# Changing a minibinder for a lipocalin-like domain

A methionine on one of the target's strands lies beside a loop rich in acidic side chains. The target is a lipocalin-like domain-containing protein, and the binder is a helical miniprotein of 89 residues.

Target: MKNLLKFSFLLILAATFAGCDDDKSYEDPGLEVSLYNISGTWKLESWNNGAALAEGSYVYIDLAYRNGKEFTIYQNLDSFGPRRITGSYNLYTDESLGSVIRGMYDYENGDWTHRYIIRNLFPDRMTWIATDNADNVSLYVRCDGIPQEILDQYKDQIDAEQDDEE

Starting binder: GRLFGYSKDSTPEERKEAEEELLELIKEIAEEWNKEKGTNISLEEAKRIMGAEEGDLEFLLDLAEDFEDEEEYKKWLRRKLRRLYRANQ

Folding the sequences together gives this model.
């Protein structure tokens, strides 16, 4: 009886050894790009293939998981000052490029200027590469949410959107 | 209706029917907005506010697959288009 358990344990251990042999040559492929896995709040960590953001600049993207795949971007990266921008996104698979995200802002001619290949998706980070410019590379890191001081700037917009939902 | 059943496998006729249904919803929502806000958005202006005609319609049609039922899609579409109209006032 007890000897049989020892043999069963050894078989389990041998299977785990096979997994361990791959660690040194193993590159983690990350997560499958899916609505669930990219959902939530992300902060831009670097852009243009590794450039840091200017001091005080930020970009946050919130990606909704269901019901229209809405996004909200909070940014002050450009010369127009801080802004909150909403829209909808879609994921699709390209035969050559793999997983691609496309978005449309909630304003006239709102197609994003670029579509982005999503690479290196992990629970805490992902990389976006413009389909039309391989040097346009952005690193996003997951965060707990939009800072309250940023949300406070847009209280009237957020309240108005909640009223539209009724 | 053809709108909710639209897919990439749809025939050209099915696509046209889905687009026509979507355009009727857009017109209805613009008319509701006009009555509520005292504006006069035409159907052509409402289509322009949506952005590129073919691109925007295809994008909106593709999103229908993400909804559990047609009424939730229509509710979302109304909210989305009202945001677009507000942003362009």
């Amino acid at each position: 009886m007890k000897n049989l358990l020892k043999f069963s344990f050894l078989l389990i251990l041998a299977a785990t050894f096979a997994g361990c042999d791959d660690d040194k040559s193993y590159e983690d492929p990350g997560l499958e790009v899916s609505l669930y896995n990219i959902s939530g709040t992300w902060k831009l960590e670097s852009w243009n293939n590794g450039a840091a953001l200017a001091e005080g600049s930020y970009v946050y993207i919130d990606l909704a998981y269901r019901n229209g795949k809405e996004f909200t971007i909070y940014q002050n990266l450009d010369s127009f000052g801080p802004r909150r921008i909403t829209g909808s996104y879609n994921l699709y698979t390209d035969e050559s490029l793999g997983s691609v995200i496309r978005g449309m802002y909630d304003y006239e001619n709102g197609d994003w200027t670029h579509r982005y290949i999503i690479r290196n998706l992990f629970p805490d980070r992902m990389t976006w590469i413009a389909t039309d410019n391989a040097d346009n590379v952005s690193l996003y890191v997951r965060c707990d949410g939009i800072p309250q001081e940023i949300l406070d700037q847009y209280k009237d917009q957020i309240d108005a959107e909640q009223d539209d939902e009724e | 209706g053809r709108l909710f059943g639209y897919s990439k496998d749809s025939t050209p006729e099915e696509r046209k029917e889905a687009e026509e249904e979507l355009l009727e919803l857009i017109k209805e929502i613009a008319e509701e907005w006009n009555k509520e806000k005292g504006t006069n958005i035409s159907l052509e202006e409402a289509k322009r506010i949506m952005g590129a005609e073919e691109g925007d319609l295809e994008f909106l049609l593709d999103l229908a697959e993400d909804f559990e039922d047609e009424e939730e899609y229509k509710k979302w579409l109304r909210r989305k288009l009202r945001r677009l109209y507000r942003a362009n006032q």

All structures here, and all gains, losses and ties in binding, are computed rather than measured. Each step changes the template, meaning the best design so far.

## Step 1

Q: True or false: with Phe59→Lys, Leu84→Glu and Asn88→Lys, predicted binding is weaker than the template's.

A: True, it is weaker. Binder Phe59 packs against target Ser88, Tyr89, Asn90, Arg102 and Met104, Leu84 against Asp106 and Tyr107, and Asn88 grazes Glu108. The variant cannot be placed reliably. Losing the ring and putting an acid beside target Asp106 are both plausible causes.

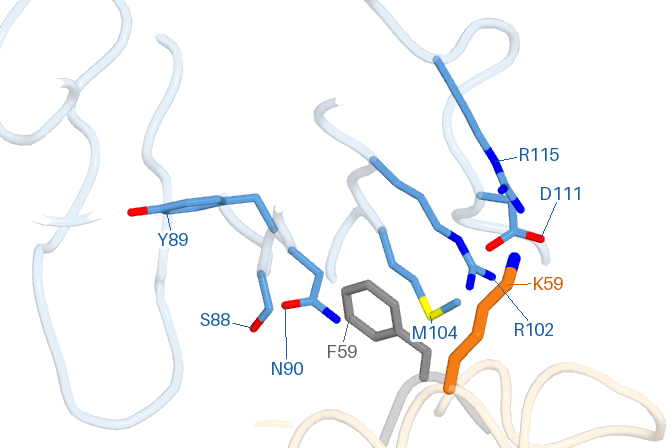
Phe59→Lys overlaid on the earlier pose near target Ser88, Tyr89, Asn90 and Met104, with the old side chain gray, the new one orange and target residues blue. In every panel, a dashed line is a polar contact in that particular model; the text follows the consensus of the predictions, so the two can differ.

## Step 2

Q: I'm worried Asp66→Glu and Phe67→Val might wreck binding. Should I be?

A: Yes, binding is predicted to worsen. In the template, Asp66 forms a salt bridge with target Lys69, and Phe67 rests on target Asn67 and Gly68. The variant's position is uncertain. Glutamate keeps the charge but reaches farther, while valine covers less surface, so either could spoil the fit.

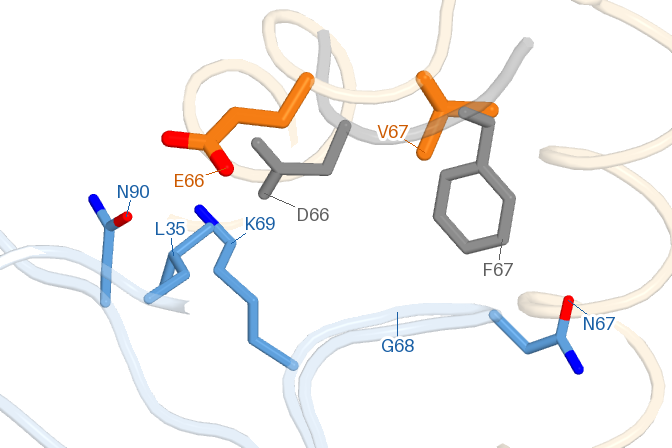
Asp66→Glu and Phe67→Val near target Asn67, Gly68 and Lys69.

## Step 3

Q: Do Asp66→Ile, Arg86→Val and Asn88→Ser weaken or strengthen binding?

A: They weaken it in the prediction, and no dependable pose emerges. Binder Asp66 pairs with target Lys69, and binder Arg86 with target Asp164. Hydrocarbon side chains cannot make these salt bridges, which probably matters more than shortening the marginal Asn88.

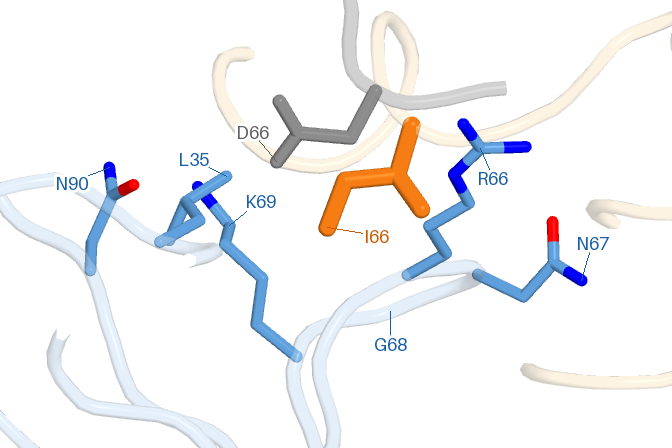
Asp66→Ile overlaid on the earlier pose near target Asn67, Gly68 and Lys69.

## Step 4

Q: What is the expected effect of Arg48→Trp and Phe67→Leu on affinity?

A: A decrease. Arg48, in the binder's second helix, packs and pairs with target Glu108, and tryptophan has no charge to offer there. Leucine also removes the ring lying on target Asn67 and Gly68. Without a trustworthy pose, both explanations are tentative.

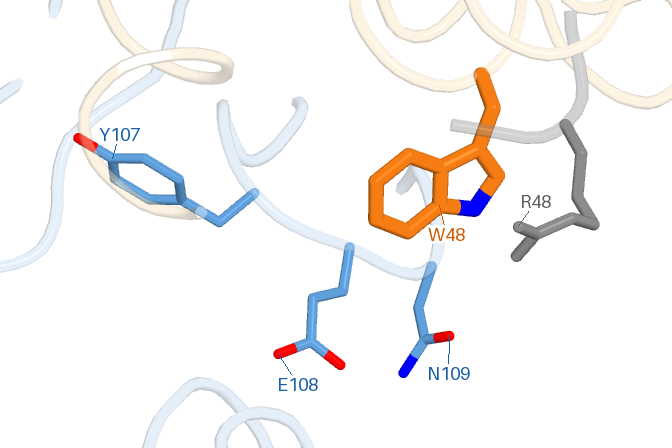
Arg48→Trp near target Tyr107, Glu108 and Asn109.

## Step 5

Q: True or false: with Glu19→Lys and Leu84→Lys, predicted binding is weaker than the template's.

A: False, it is tighter, and both changes enter the template. In the fourth helix, Lys84 keeps leucine's packing on target Asp106 but not on Tyr107. Binder Leu63, Ala87 and Asn88 gain packing on target Lys69, Asp106 and Tyr107, respectively. Lysine plausibly suits this acidic loop, though position 19, which makes no steady contact, may also contribute.

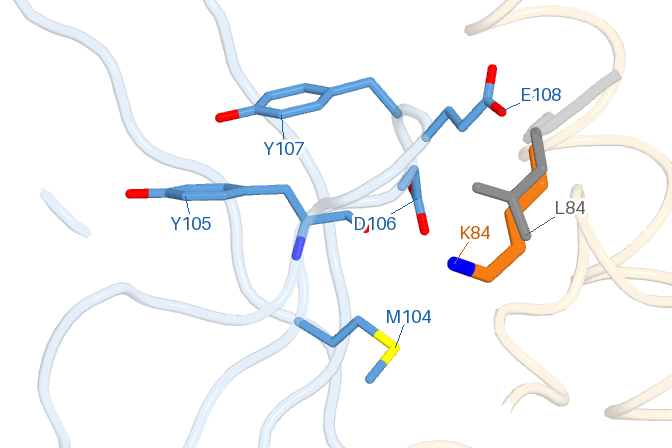
Leu84→Lys near target Asp106, Tyr107 and Glu108.

## Step 6

Q: Should I worry that Lys80→Gln and Ala87→Ser might wreck binding?

A: Yes, predicted binding falls sharply, and the binder's placement becomes uncertain. Lys80 bridges target Glu70 and Asp106 and hydrogen-bonds to Ser88, while Ala87 packs on Asp106 and Tyr107. Neutral glutamine cannot balance those acids, making it the likelier cause, though serine is not tested alone.

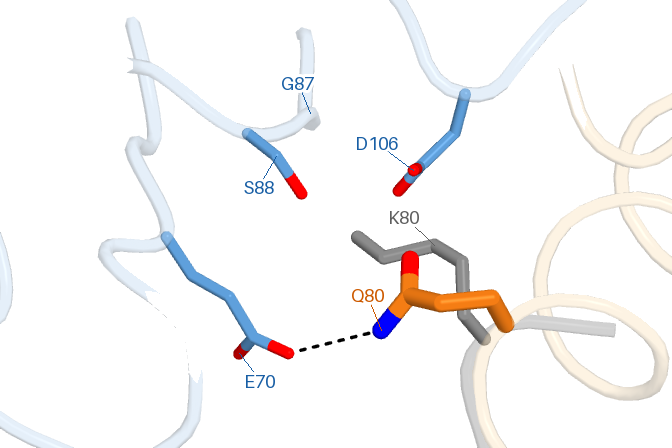
Lys80→Gln near target Glu70, Ser88 and Asp106.

## Step 7

Q: Do Arg15→Lys and Asp56→Gln strengthen or weaken binding?

A: They are predicted to strengthen it, and both are carried forward. Position 15 makes no steady contact. Gln56, in the third helix, still packs on target Met104 but gives up aspartate's salt bridge to Arg102. Binder Trp76 and Arg79 also lose contacts with target Gly68 and Glu165. The contacts show no gain, but removing a negative charge near target Asp111 may relieve repulsion.

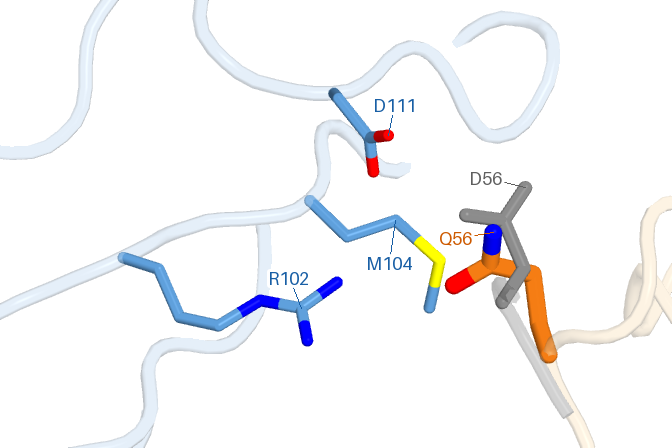
Asp56→Gln near target Arg102, Met104 and Asp111.

## Step 8

Q: How is affinity expected to respond to Leu60→Tyr, Asp62→Glu and Tyr73→Phe?

A: It increases, and the template takes all three. Positions 60 and 73 have no steady target contact, and Glu62 only brushes target Asn90. Elsewhere, binder Glu54 and Gln56 now pack on target Asn109, with Gln56 hydrogen-bonding to its backbone, while packing on target Arg102 and Lys69 lessens. The benefit looks indirect and cannot be assigned to one change.

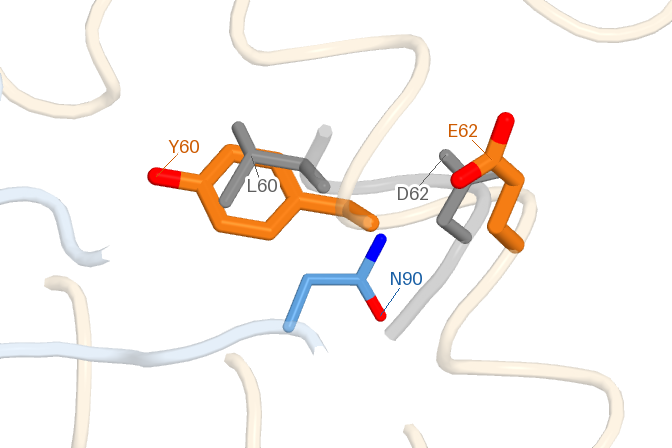
Asp62→Glu and Leu60→Tyr, with target Asn90.

## Step 9

Q: True or false: Phe4→Met with Ser7→Thr lowers predicted affinity.

A: True. Both sit in the binder's opening loop, without steady target contact before or after. Binder Leu63 slips off target Gly68, and Arg83 stops packing on Asp106, but the contacts do not explain how these changes cause that.

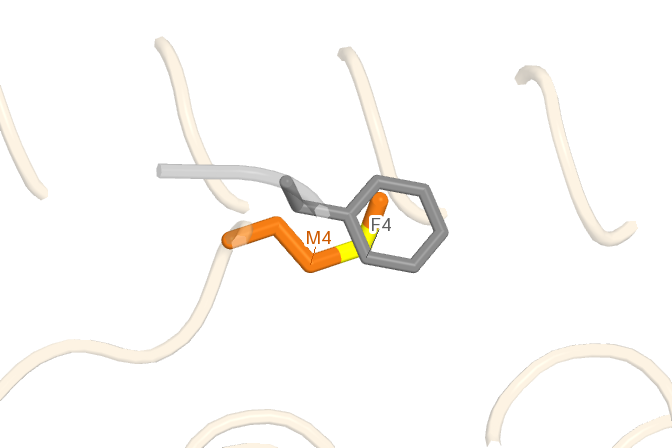
Phe4→Met, with no target residue close enough to draw.

## Step 10

Q: I'm worried about Glu54→Arg and Arg83→Leu. Should I be?

A: Yes, modelled binding is far worse. Arg54 stays on target Asn109 and adds a hydrogen bond to the Glu108 backbone. Leu83, however, trades arginine's salt bridge with target Glu70 and packing on Asp106 for packing on Glu161. A greasy side chain among these acids probably costs more than the new contacts return.

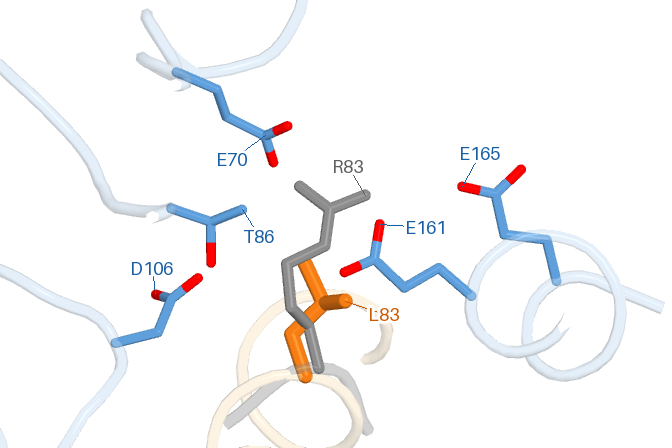
Arg83→Leu near target Glu70, Asp106, Glu161 and Glu165.

## Step 11

Q: Do Glu68→Lys and Ala87→Leu weaken or strengthen binding?

A: Neither; the prediction is about level, so the template stands. Binder position 68 makes no steady contact, and Leu87 packs on target Asp106 just as alanine does. The extra bulk seems to find no new partner.

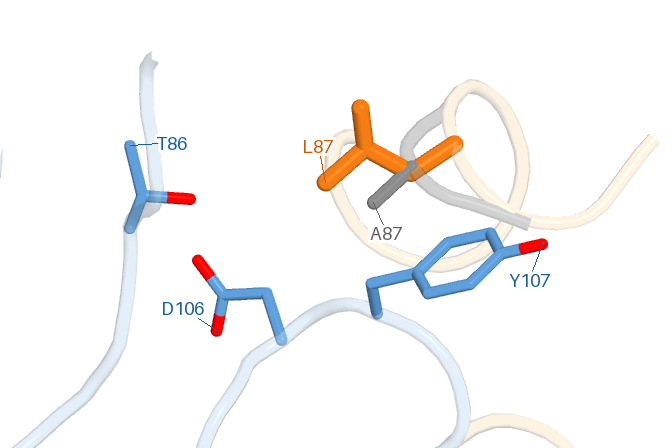
Ala87→Leu near target Thr86, Asp106 and Tyr107.

## Step 12

Q: What affinity is expected with Ser7→Thr, Arg78→Lys and Ala87→Leu?

A: Much the same, and none is kept. Positions 7 and 78 stay clear of the target, and Leu87 again rests on target Asp106. A new salt bridge from binder Lys8 to target Glu95 brings no evident net benefit.

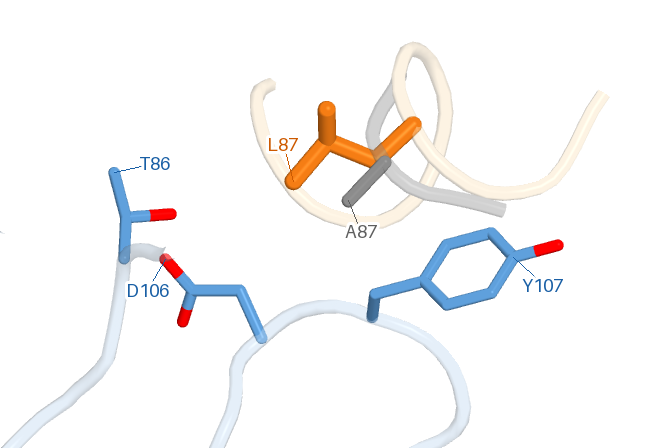
Ala87→Leu beside target Asp106, with Thr86 and Tyr107.

## Step 13

Q: True or false: Phe4→Met with Ala87→Leu is predicted to bind less tightly than the template.

A: False, binding is roughly equal, and the template stays. Met4 makes no steady contact, and Leu87 keeps the packing on target Asp106. Met4 and Thr7 each appear in a neutral variant, so neither clearly explains step 9 alone.

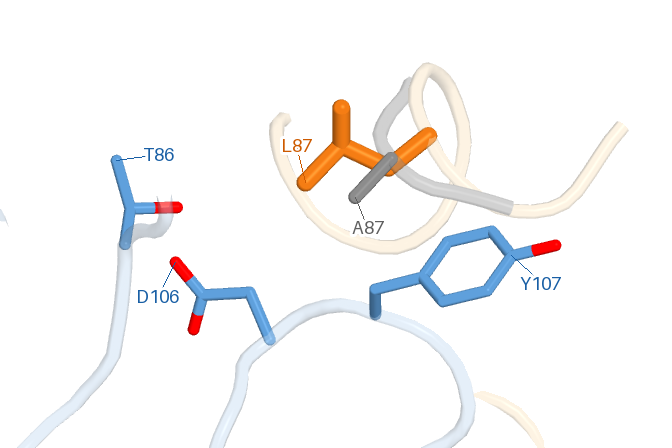
Ala87→Leu, with target Thr86, Asp106 and Tyr107 around it.

## Step 14

Q: Might Arg78→Lys and Ala87→Leu wreck binding?

A: No, they seem to leave predicted binding alone and are not adopted. Lys78 preserves a charge outside the interface, and Leu87 lies on target Asp106. As in the other Leu87 variants, binder Leu63 leaves target Gly68 while contacts form elsewhere, perhaps compensating.

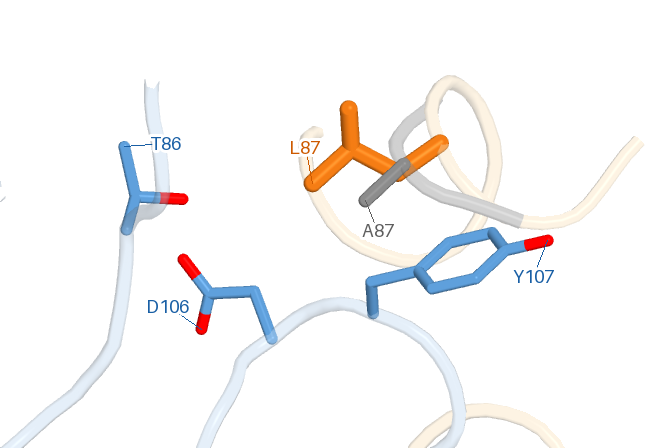
Ala87→Leu facing target Thr86, Asp106 and Tyr107.

## Step 15

Q: Do Gln56→Glu and Arg82→Tyr strengthen or weaken binding?

A: They weaken it greatly in the model. Glu56 still packs on target Met104 and Asn109 but loses the hydrogen bond to the Asn109 backbone, as does binder Ile49. Tyr82 packs on target Asp164 as arginine does, minus the positive charge. An unfavorable acid at 56 would fit step 7, though either change could be responsible.

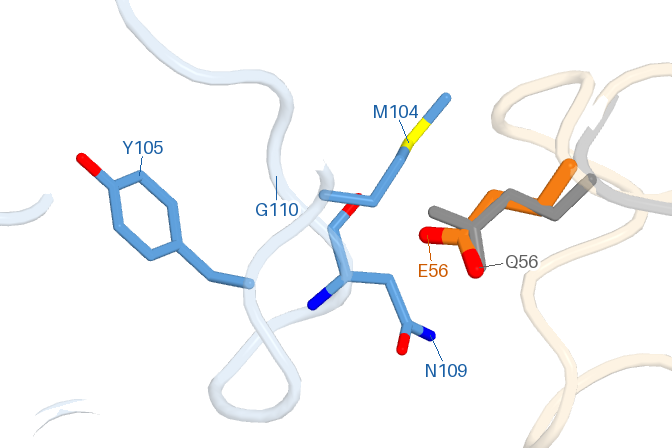
Gln56→Glu near target Met104 and Asn109.

## Step 16

Q: What is the expected effect of Glu54→Met, Arg83→Pro and Lys84→Arg?

A: A large decrease in affinity, with a shifted pose. Met54 leaves target Asn109, and Pro83 loses the salt bridge to target Glu70 and probably distorts the fourth helix. Arg84 gains a salt bridge and a hydrogen bond with target Asp106, but binder positions 48, 49, 56 and 84 all lose hydrogen bonds to Asn109.

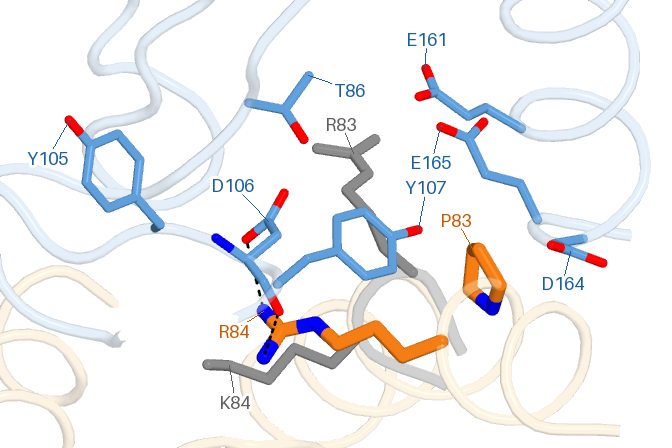
Lys84→Arg and Arg83→Pro near target Asp106, Tyr107, Glu161 and Asp164.

## Step 17

Q: True or false: Leu3→Ile, Trp33→Phe and Ile49→Leu together lower predicted affinity.

A: True, and by a lot. Positions 3 and 33 have no steady target contact. Leu49 loses the hydrogen bond that Ile49's backbone makes to target Asn109, and binder Gln56 moves from Asn109 to Asp111. These mild swaps may alter the binder's own packing enough to misalign its backbone.

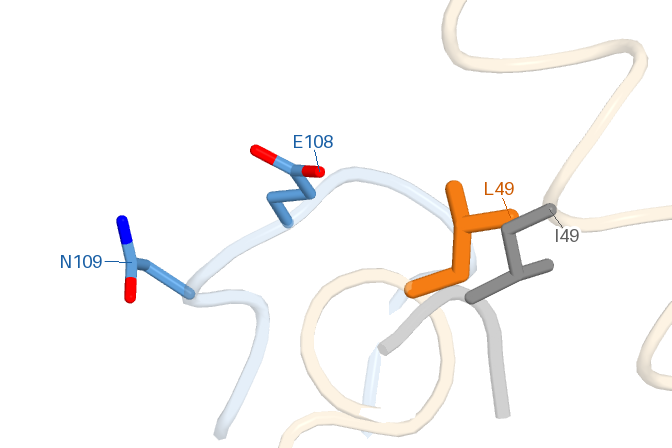
Ile49→Leu near target Glu108 and Asn109.

## Step 18

Q: I'm worried Phe59→Tyr and Lys84→Arg might wreck binding. Should I be?

A: Yes, a steep drop is predicted. Tyr59 adds hydrogen bonds to target Ser88 and the Tyr89 backbone but stops packing on Tyr89 and Asn90. Arg84 hydrogen-bonds to the target Tyr105 backbone instead of Asn109, and binder Arg48 and Ile49 lose Asn109 too. The new bonds apparently cannot make up for this, though the two changes cannot be separated.

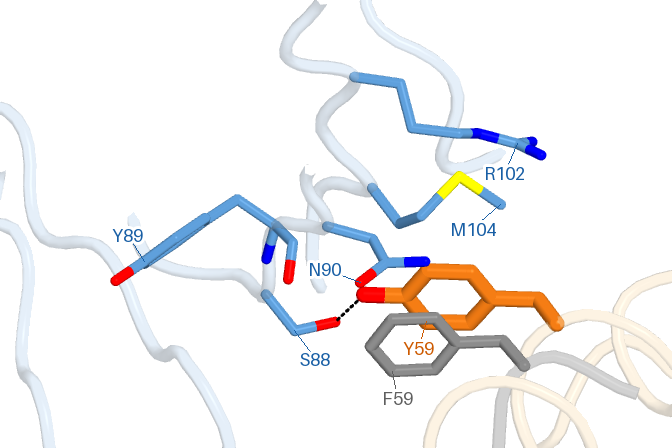
Phe59→Tyr near target Ser88, Tyr89, Asn90 and Met104.

## What the target wants

The best design comes from step 8 and is predicted to bind far better than the start. It carries Arg15→Lys, Glu19→Lys, Asp56→Gln, Leu60→Tyr, Asp62→Glu, Tyr73→Phe and Leu84→Lys.

Final binder: GRLFGYSKDSTPEEKKEAKEELLELIKEIAEEWNKEKGTNISLEEAKRIMGAEEGQLEFYLELAEDFEDEEEFKKWLRRKLRRKYRANQ

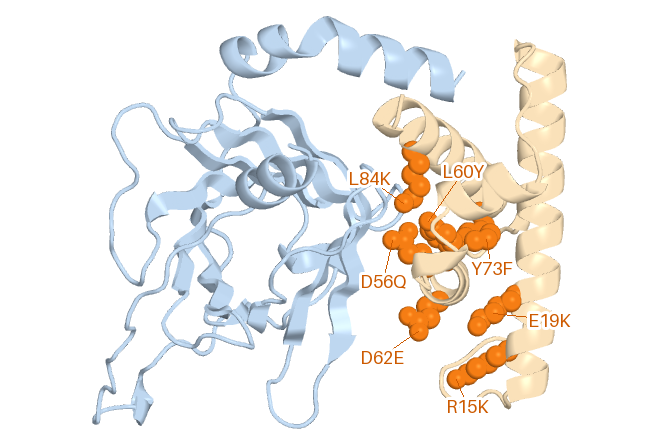
The final complex, with the target pale blue, the binder pale orange and side chains that differ from the start as orange spheres.

The predictions favor a positively charged fourth helix: binder Lys80, Arg83 and Lys84 against target Glu70 and Asp106, and Arg82 and Arg86 against Asp164. They favor Phe59 on the strand surface around target Ser88 and Met104, neutral Gln56 beside Met104, and Asp66 opposite Lys69. Binder Leu63 and Trp76 cover the turn at target Gly68, and position 87 accepts alanine or leucine.

Target Asn109 is held by the binder backbone at 48 and 49 and by Glu54, Gln56 and Lys84, and several large predicted losses loosen that grip. Since changes always come in groups, single assignments remain inferences. On that basis, the predictions favor preserving the bonds to Asn109 and avoiding acids at 56 and 84, arginine at 84, uncharged residues at 80 and 83, and replacements for Phe59 or Phe67.